The binder covers a largely helical surface of an Arc family DNA-binding protein from Pseudomonas. Leucines, valines, alanines and a phenylalanine make much of this surface hydrophobic, with polar and charged side chains among and beside them.

Target sequence: MSDRHAISPYPLRMPPELRAALERASVVAGRSLHAEILAKLEAALQADRNAATAELVDAVSMQASLTLALARELEGIGLGADQRQALDSLVKFSRRLLDRLGE

The design is a helical minibinder of 90 residues.

Starting sequence: NEAKELQIASIALGKLSKTFLFFLLPSGGKSLFPAKINKKIIKLFKKVKDYPIEDFEELEEEIDEVFEELGEEDIEEMEEELDEWIEELQ

A model of the two together, with the target as the first chain:
Amino acid sequence: MSDRHAISPYPLRMPPELRAALERASVVAGRSLHAEILAKLEAALQADRNAATAELVDAVSMQASLTLALARELEGIGLGADQRQALDSLVKFSRRLLDRLGE
Amino acid sequence: NEAKELQIASIALGKLSKTFLFFLLPSGGKSLFPAKINKKIIKLFKKVKDYPIEDFEELEEEIDEVFEELGEEDIEEMEEELDEWIEELQ
């Protein structure tokens, strides 16, 4: 028995118009109907994950930006040498995080 | 996964920001941390600027270890002092 047949199929009834649209898309994509359906399903699931991730990126980016804004307000007060180094480290950390998220 | 890494990054940044604010004493520029803890905080911040983003969970644990050396009463006093300072800024 082939390992390719270890996965059970799920019978899926498709409205004729949907099936025809997928068949046309598979020709454009240059792959089988089976491969086209799997690609579309994976893309839809990935779009859901991407939307959730984008919300997290926005929240973390705002948090890091607020930290940088606070750090700029604190640069004007009389900090000791160790506190100035800690502030600089926090600024660099926050900046690196924002750069990672912006890519 | 990417969402978990983002959540860990958010927690690490929040803890670092809180640690820094305790390190910055609002009245007079002195740290709110006890003197014996200050050396650990200075070393922590020296590492932070170069800390690999993929290792933020370890960074969070290091911060937690520093705060575990403090008593709950000391932490509560530090949080109250910080809250008062924030209210004075408004």

All structures and binding outcomes here are calculated, and none is measured. Each mutant is compared with the baseline, the best design so far, which is initially the starting sequence. Replacements are always in the binder.

L16Y is predicted to diminish binding greatly. L16, in the binder's first helix, rests against target F93, and with tyrosine the complex cannot be modelled reliably. The larger ring and its hydroxyl may not fit this nonpolar contact.

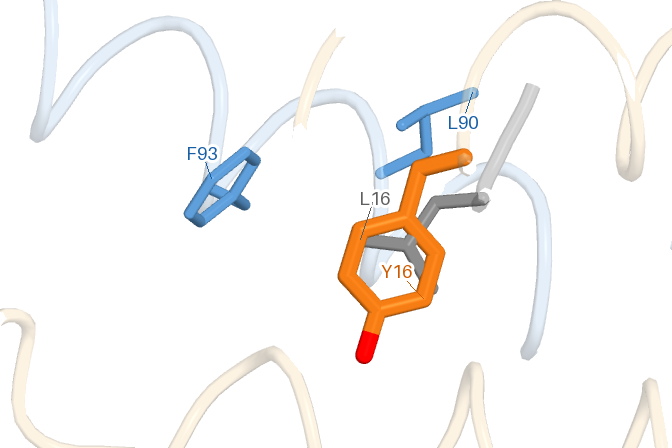
L16Y near target L90 and F93, with the old side chain gray, the new one orange and target residues blue. Here and below, any dashes link polar atoms that lie close in one sampled model; the text follows the consensus of the predictions, so the two can differ.

L21T/S31A ranks far worse. Binder L21 only grazes target L70, and loop residue S31 has no lasting contact with the target. The mutant has no dependable placement, a result that these sparse contacts do not explain.

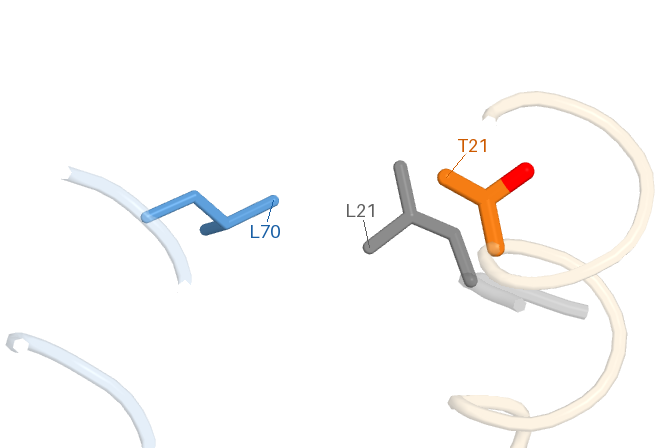
L21T beside target L70.

E54D ranks about the same, so the baseline stays. In this binder loop, glutamate has no steady partner, whereas the shorter aspartate forms a salt bridge with target R100. Binder L16 and I53 gain packing, while A9 loses its contact with target L97. A new salt bridge need not bring a net gain.

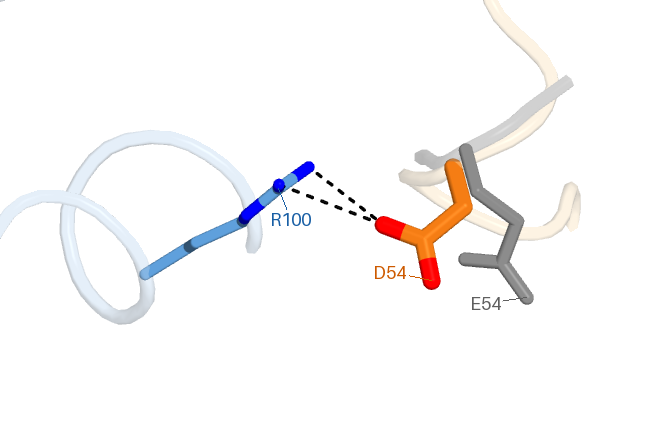
E54D beside target R100.

The L13N mutant is expected to be a much weaker binder. L13, in the first helix, lies against target Q63, A64 and F93, and no clear binding mode emerges with asparagine. A polar amide is probably a poor substitute for leucine's hydrocarbon surface.

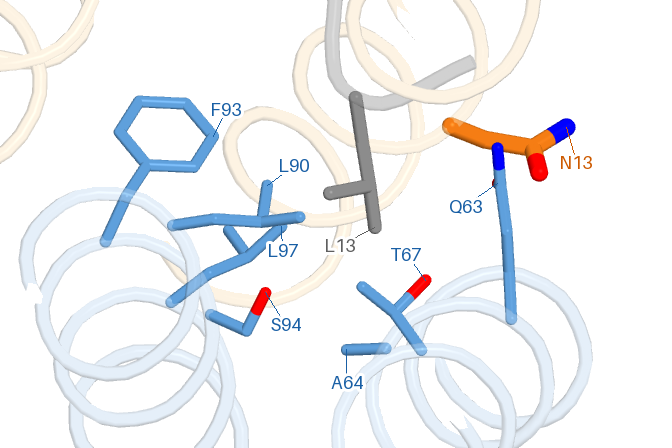
L13N overlaid on the baseline pose, near target Q63, A64 and F93.

L16V/F45E is strongly disfavored by the calculation, which finds no reliable complex. Binder L16 normally meets target F93, while F45, in the second helix, covers target A86 and S89. Valine's shorter reach, glutamate's charge or both could be responsible.

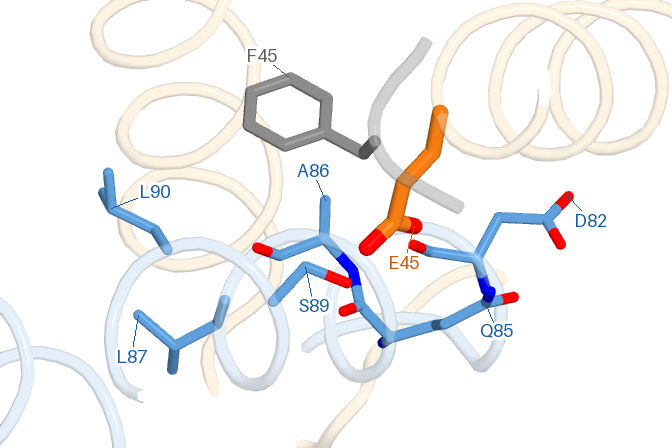
F45E overlaid on the baseline pose, near target A86 and S89.

L6Y ranks worse. Early in the first helix, L6 sits against target L56 and V57, and tyrosine leaves the binder's placement uncertain. This aliphatic patch seems to suit leucine better than a long, flat ring with a polar tip.

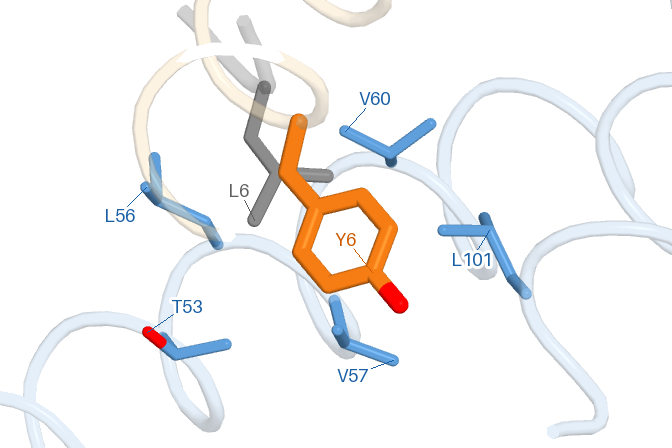
L6Y near target L56, V57 and V60.

G14D/F23V/F45Q/L59Y is predicted to diminish binding sharply. In the baseline, G14 brushes target Q63, F23 covers target D82, Q83 and A86, F45 meets target A86 and S89, and L59 touches target F93. The mutant cannot be placed with confidence. Losing two phenylalanine rings is a plausible cause, but the four effects cannot be separated.

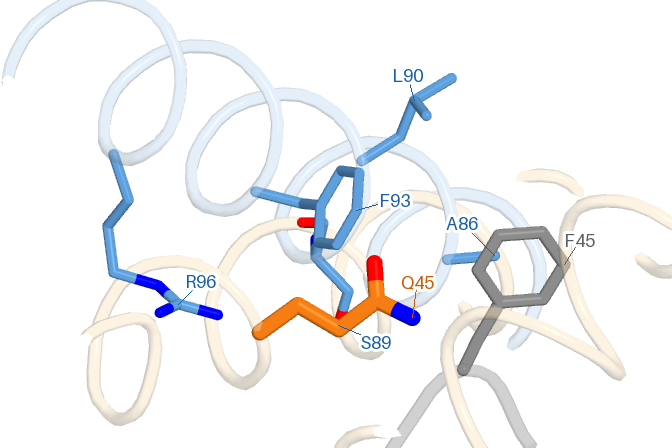
F45Q overlaid on the baseline pose, near target A86, S89 and L90.

The calculation heavily disfavors A3S/L6R/F23I/F45L and yields no trustworthy arrangement. Binder A3 scarcely reaches target L56, but the other three positions all supply packing. Arginine would bring charge to target L56 and V57, while isoleucine and leucine may cover the area around target A86 less well than the rings do.

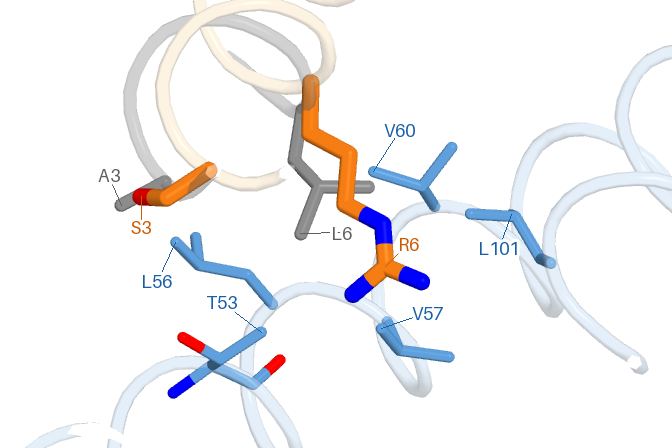
L6R and A3S overlaid on the baseline pose, near target T53, L56 and V57.

S10Y/S17D/L24P/D50Y ranks far worse, with no well-defined complex. Binder S10 normally hydrogen-bonds to target Q63, and L24 lies against target L74 and L79, while S17 and D50 make only glancing contacts. Tyrosine may crowd Q63, aspartate may bury charge near target L90, and proline may distort the first helix.

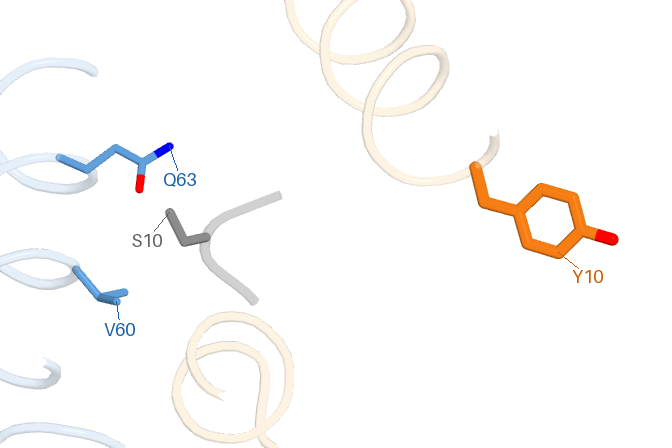
S10Y overlaid on the baseline pose, near target V60 and Q63.

L6E/I53M is expected to give a much weaker binder. L6 contacts target L56 and V57, and loop residue I53 leans on target R100, but the mutant's contacts cannot be assigned reliably. A carboxylate on the hydrophobic patch is a likely liability, although methionine may contribute.

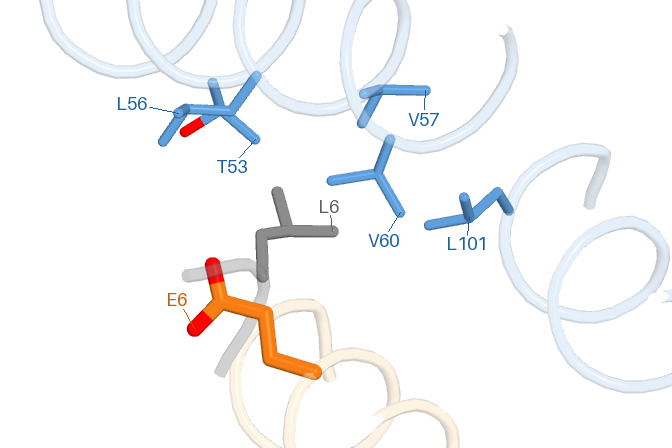
L6E overlaid on the baseline pose, near target L56, V57 and V60.

L13V/I53M is disfavored by the calculation, and its binding mode is uncertain. Valine is nonpolar but may be too short to reproduce leucine's contacts with target Q63, A64 and F93. I53M again alters the binder next to target R100, so neither replacement can be blamed alone.

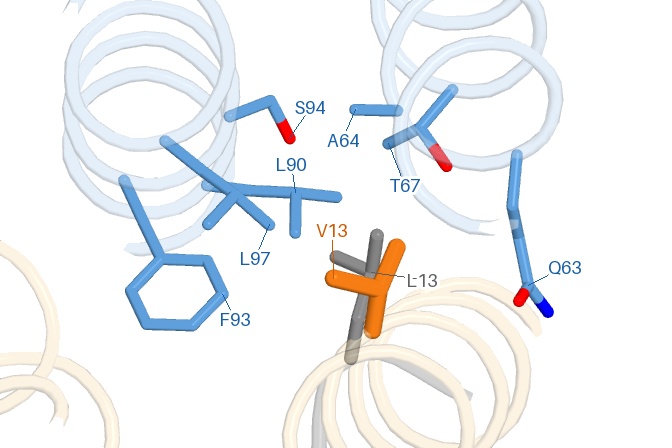
L13V near target Q63, A64 and F93.

S17V is predicted to boost binding and becomes the baseline. Serine at this first-helix position only skims target T67 and L90, whereas valine packs against both. Its methyl groups probably fill a small gap and offer a better partner for the target leucine than a hydroxyl does.

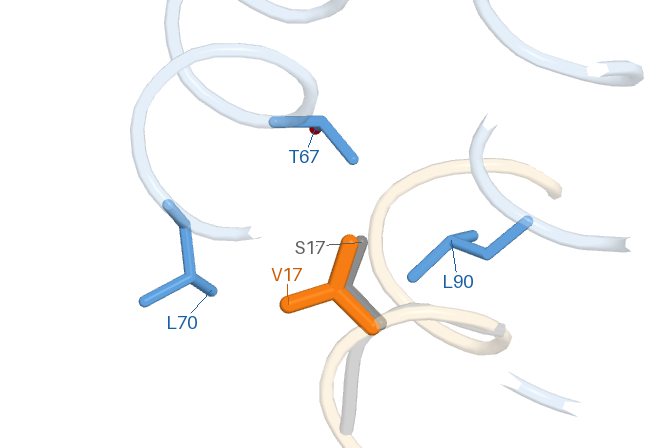
S17V near target T67, L70 and L90.

F56H ranks worse than the S17V baseline. Both rings, from the binder's third helix, contact target F93. Elsewhere, binder V48 gains a contact with target S89, and binder E2 loses one with target T53. These shifts do not clearly explain the result, but histidine may be too polar for F93.

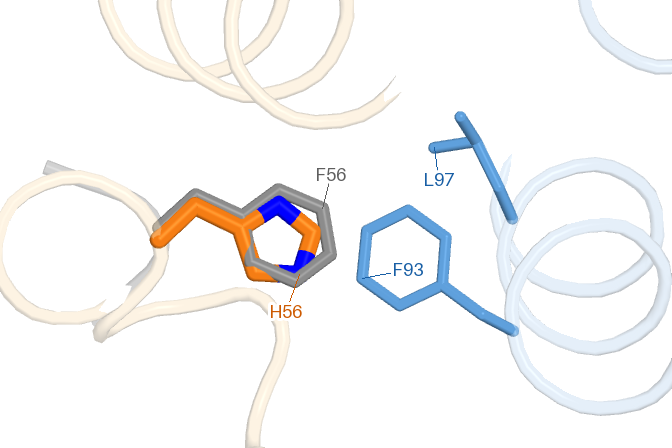
F56H near target F93 and L97.

F23L/V48A is favored by the calculation, and both replacements are carried forward. L23 keeps a backbone hydrogen bond with target Q83 but gives up the ring's packing against target D82, Q83 and A86. In the second helix, A48 hardly reaches target F93, which valine contacts. Binder L24 loses target L79, while binder D50 gains a salt bridge with target K92. The smaller side chains may let the helices settle differently, though the contacts offer no clear explanation.

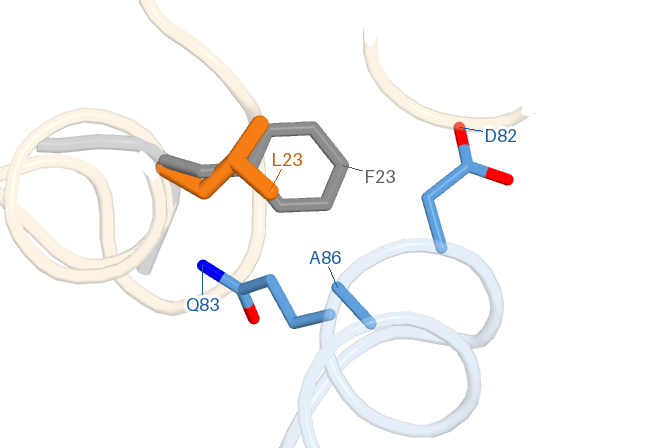
F23L near target D82, Q83 and A86.

A much weaker binder is expected from L13I/D50E/Y51H/F56M, which has no convincing placement. In the baseline, binder L13 and F56 meet target F93, D50 pairs with target K92, and Y51 makes a backbone hydrogen bond with target R96. Isoleucine branches closer to the backbone than leucine and may fit position 13 poorly, but any of the four could matter.

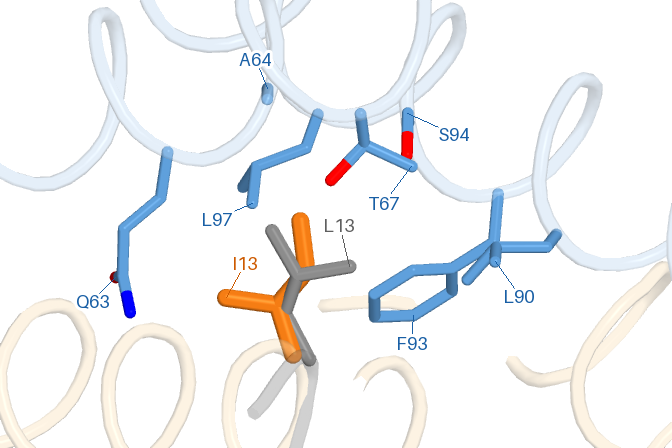
L13I near target Q63, A64 and F93.

A12R ranks far worse. The small alanine in the first helix just reaches target F93, and with arginine the model settles on no reliable complex. There may be too little room at this spot for a long, charged side chain.

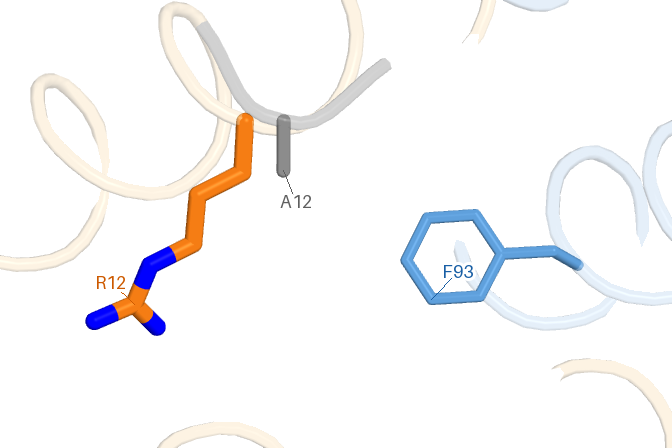
A12R beside target F93.

A3Q/L24I/F33I/F56L is expected to be a stronger binder and becomes the baseline. Where alanine barely reaches, Q3 packs against target T53 and L56 and hydrogen-bonds to T53 and the backbone of target R49. I24 keeps target L74 and adds target L79 and Q83. Loop position 33 has no steady contact before or after, and binder L56 preserves the contact with target F93.

Elsewhere, binder L13 gains target T67, A48 gains a backbone hydrogen bond with target R96, and I53 picks up target F93 as binder L59 loses it. Better anchoring at both ends of the first helix is a reasonable inference, although no replacement is tested alone.

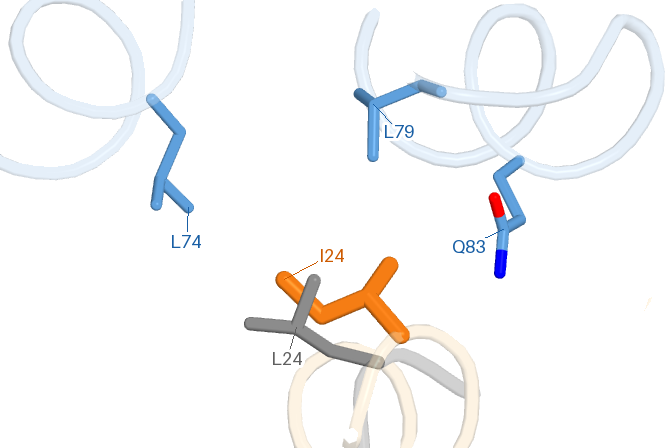
L24I near target L74, L79 and Q83.

T19I/E54D leaves predicted binding essentially unchanged and is not kept. Neither side chain at binder position 19 steadily contacts the target. In this baseline E54 already forms a salt bridge with target R100, which aspartate retains with some added packing, while binder L13 loses target T67. Either acid appears adequate.

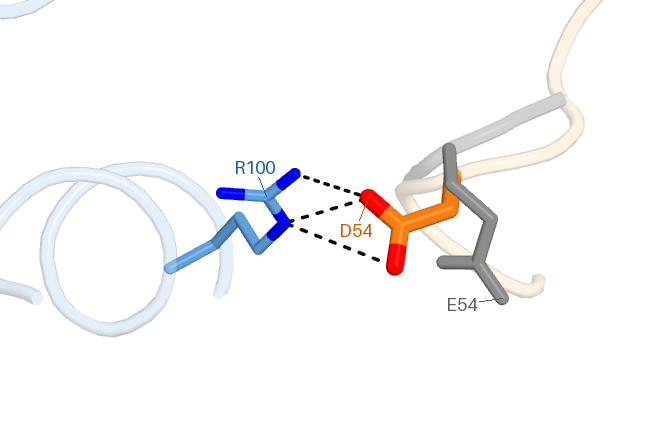
E54D beside target R100.

L23F ranks about level with the baseline, so leucine stays. The restored ring keeps the packing and backbone hydrogen bond with target Q83 and adds target D82 and A86, while binder L13 loses target T67. In this background, the broader coverage brings no predicted advantage.

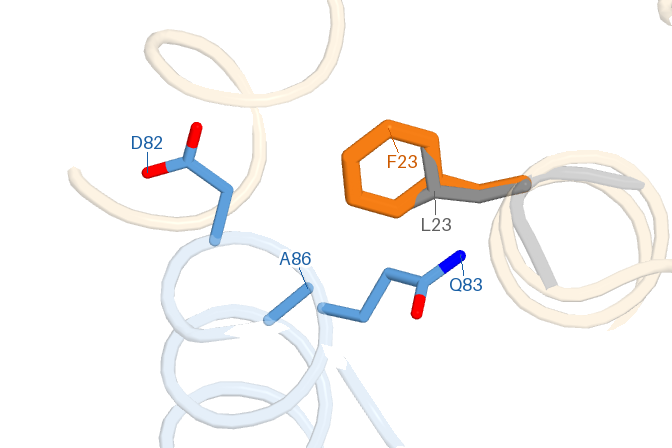
L23F near target D82, Q83 and A86.

The best design overall carries A3Q/S17V/F23L/L24I/F33I/V48A/F56L. It ranks far better than the start, and its interface is modelled with confidence.

Final sequence: NEQKELQIASIALGKLVKTFLFLILPSGGKSLIPAKINKKIIKLFKKAKDYPIEDLEELEEEIDEVFEELGEEDIEEMEEELDEWIEELQ

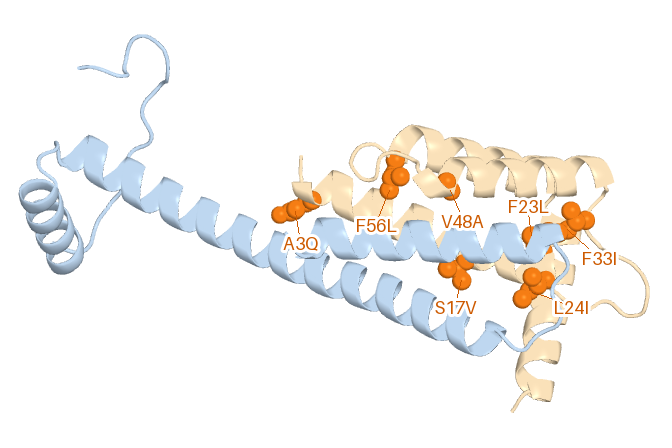
The final complex, with the target pale blue, the binder pale orange and side chains that differ from the start as orange spheres.

Against this target, the predictions favor a closely fitted hydrophobic stripe along the binder's first helix. L6 meets target L56 and V57, L13 and L16 meet target F93, and V17 meets target T67 and L90. Valine at 17 is the only gain traced to a single replacement. Farther along, F20, which is never varied, covers target L74, A86, L87 and L90, and I24 reaches target L74 and L79. From the rest of the binder, F45 covers target A86 and S89, while I53 and L56 help surround target F93.

Polar contacts complete the favored interface: binder Q3 with target R49 and T53, S10 with target Q63, D50 with target K92, and E5 and E54 with target R100, along with backbone hydrogen bonds to target R96. Binder position 23 accepts leucine or phenylalanine, and position 54 accepts either acid. The predictions argue against tyrosine at 6 or 16, arginine at 12, asparagine at 13 and histidine at 56. Less directly, the combined mutants caution against charge at 6 or 45 and against exchanging L13 even for valine or isoleucine.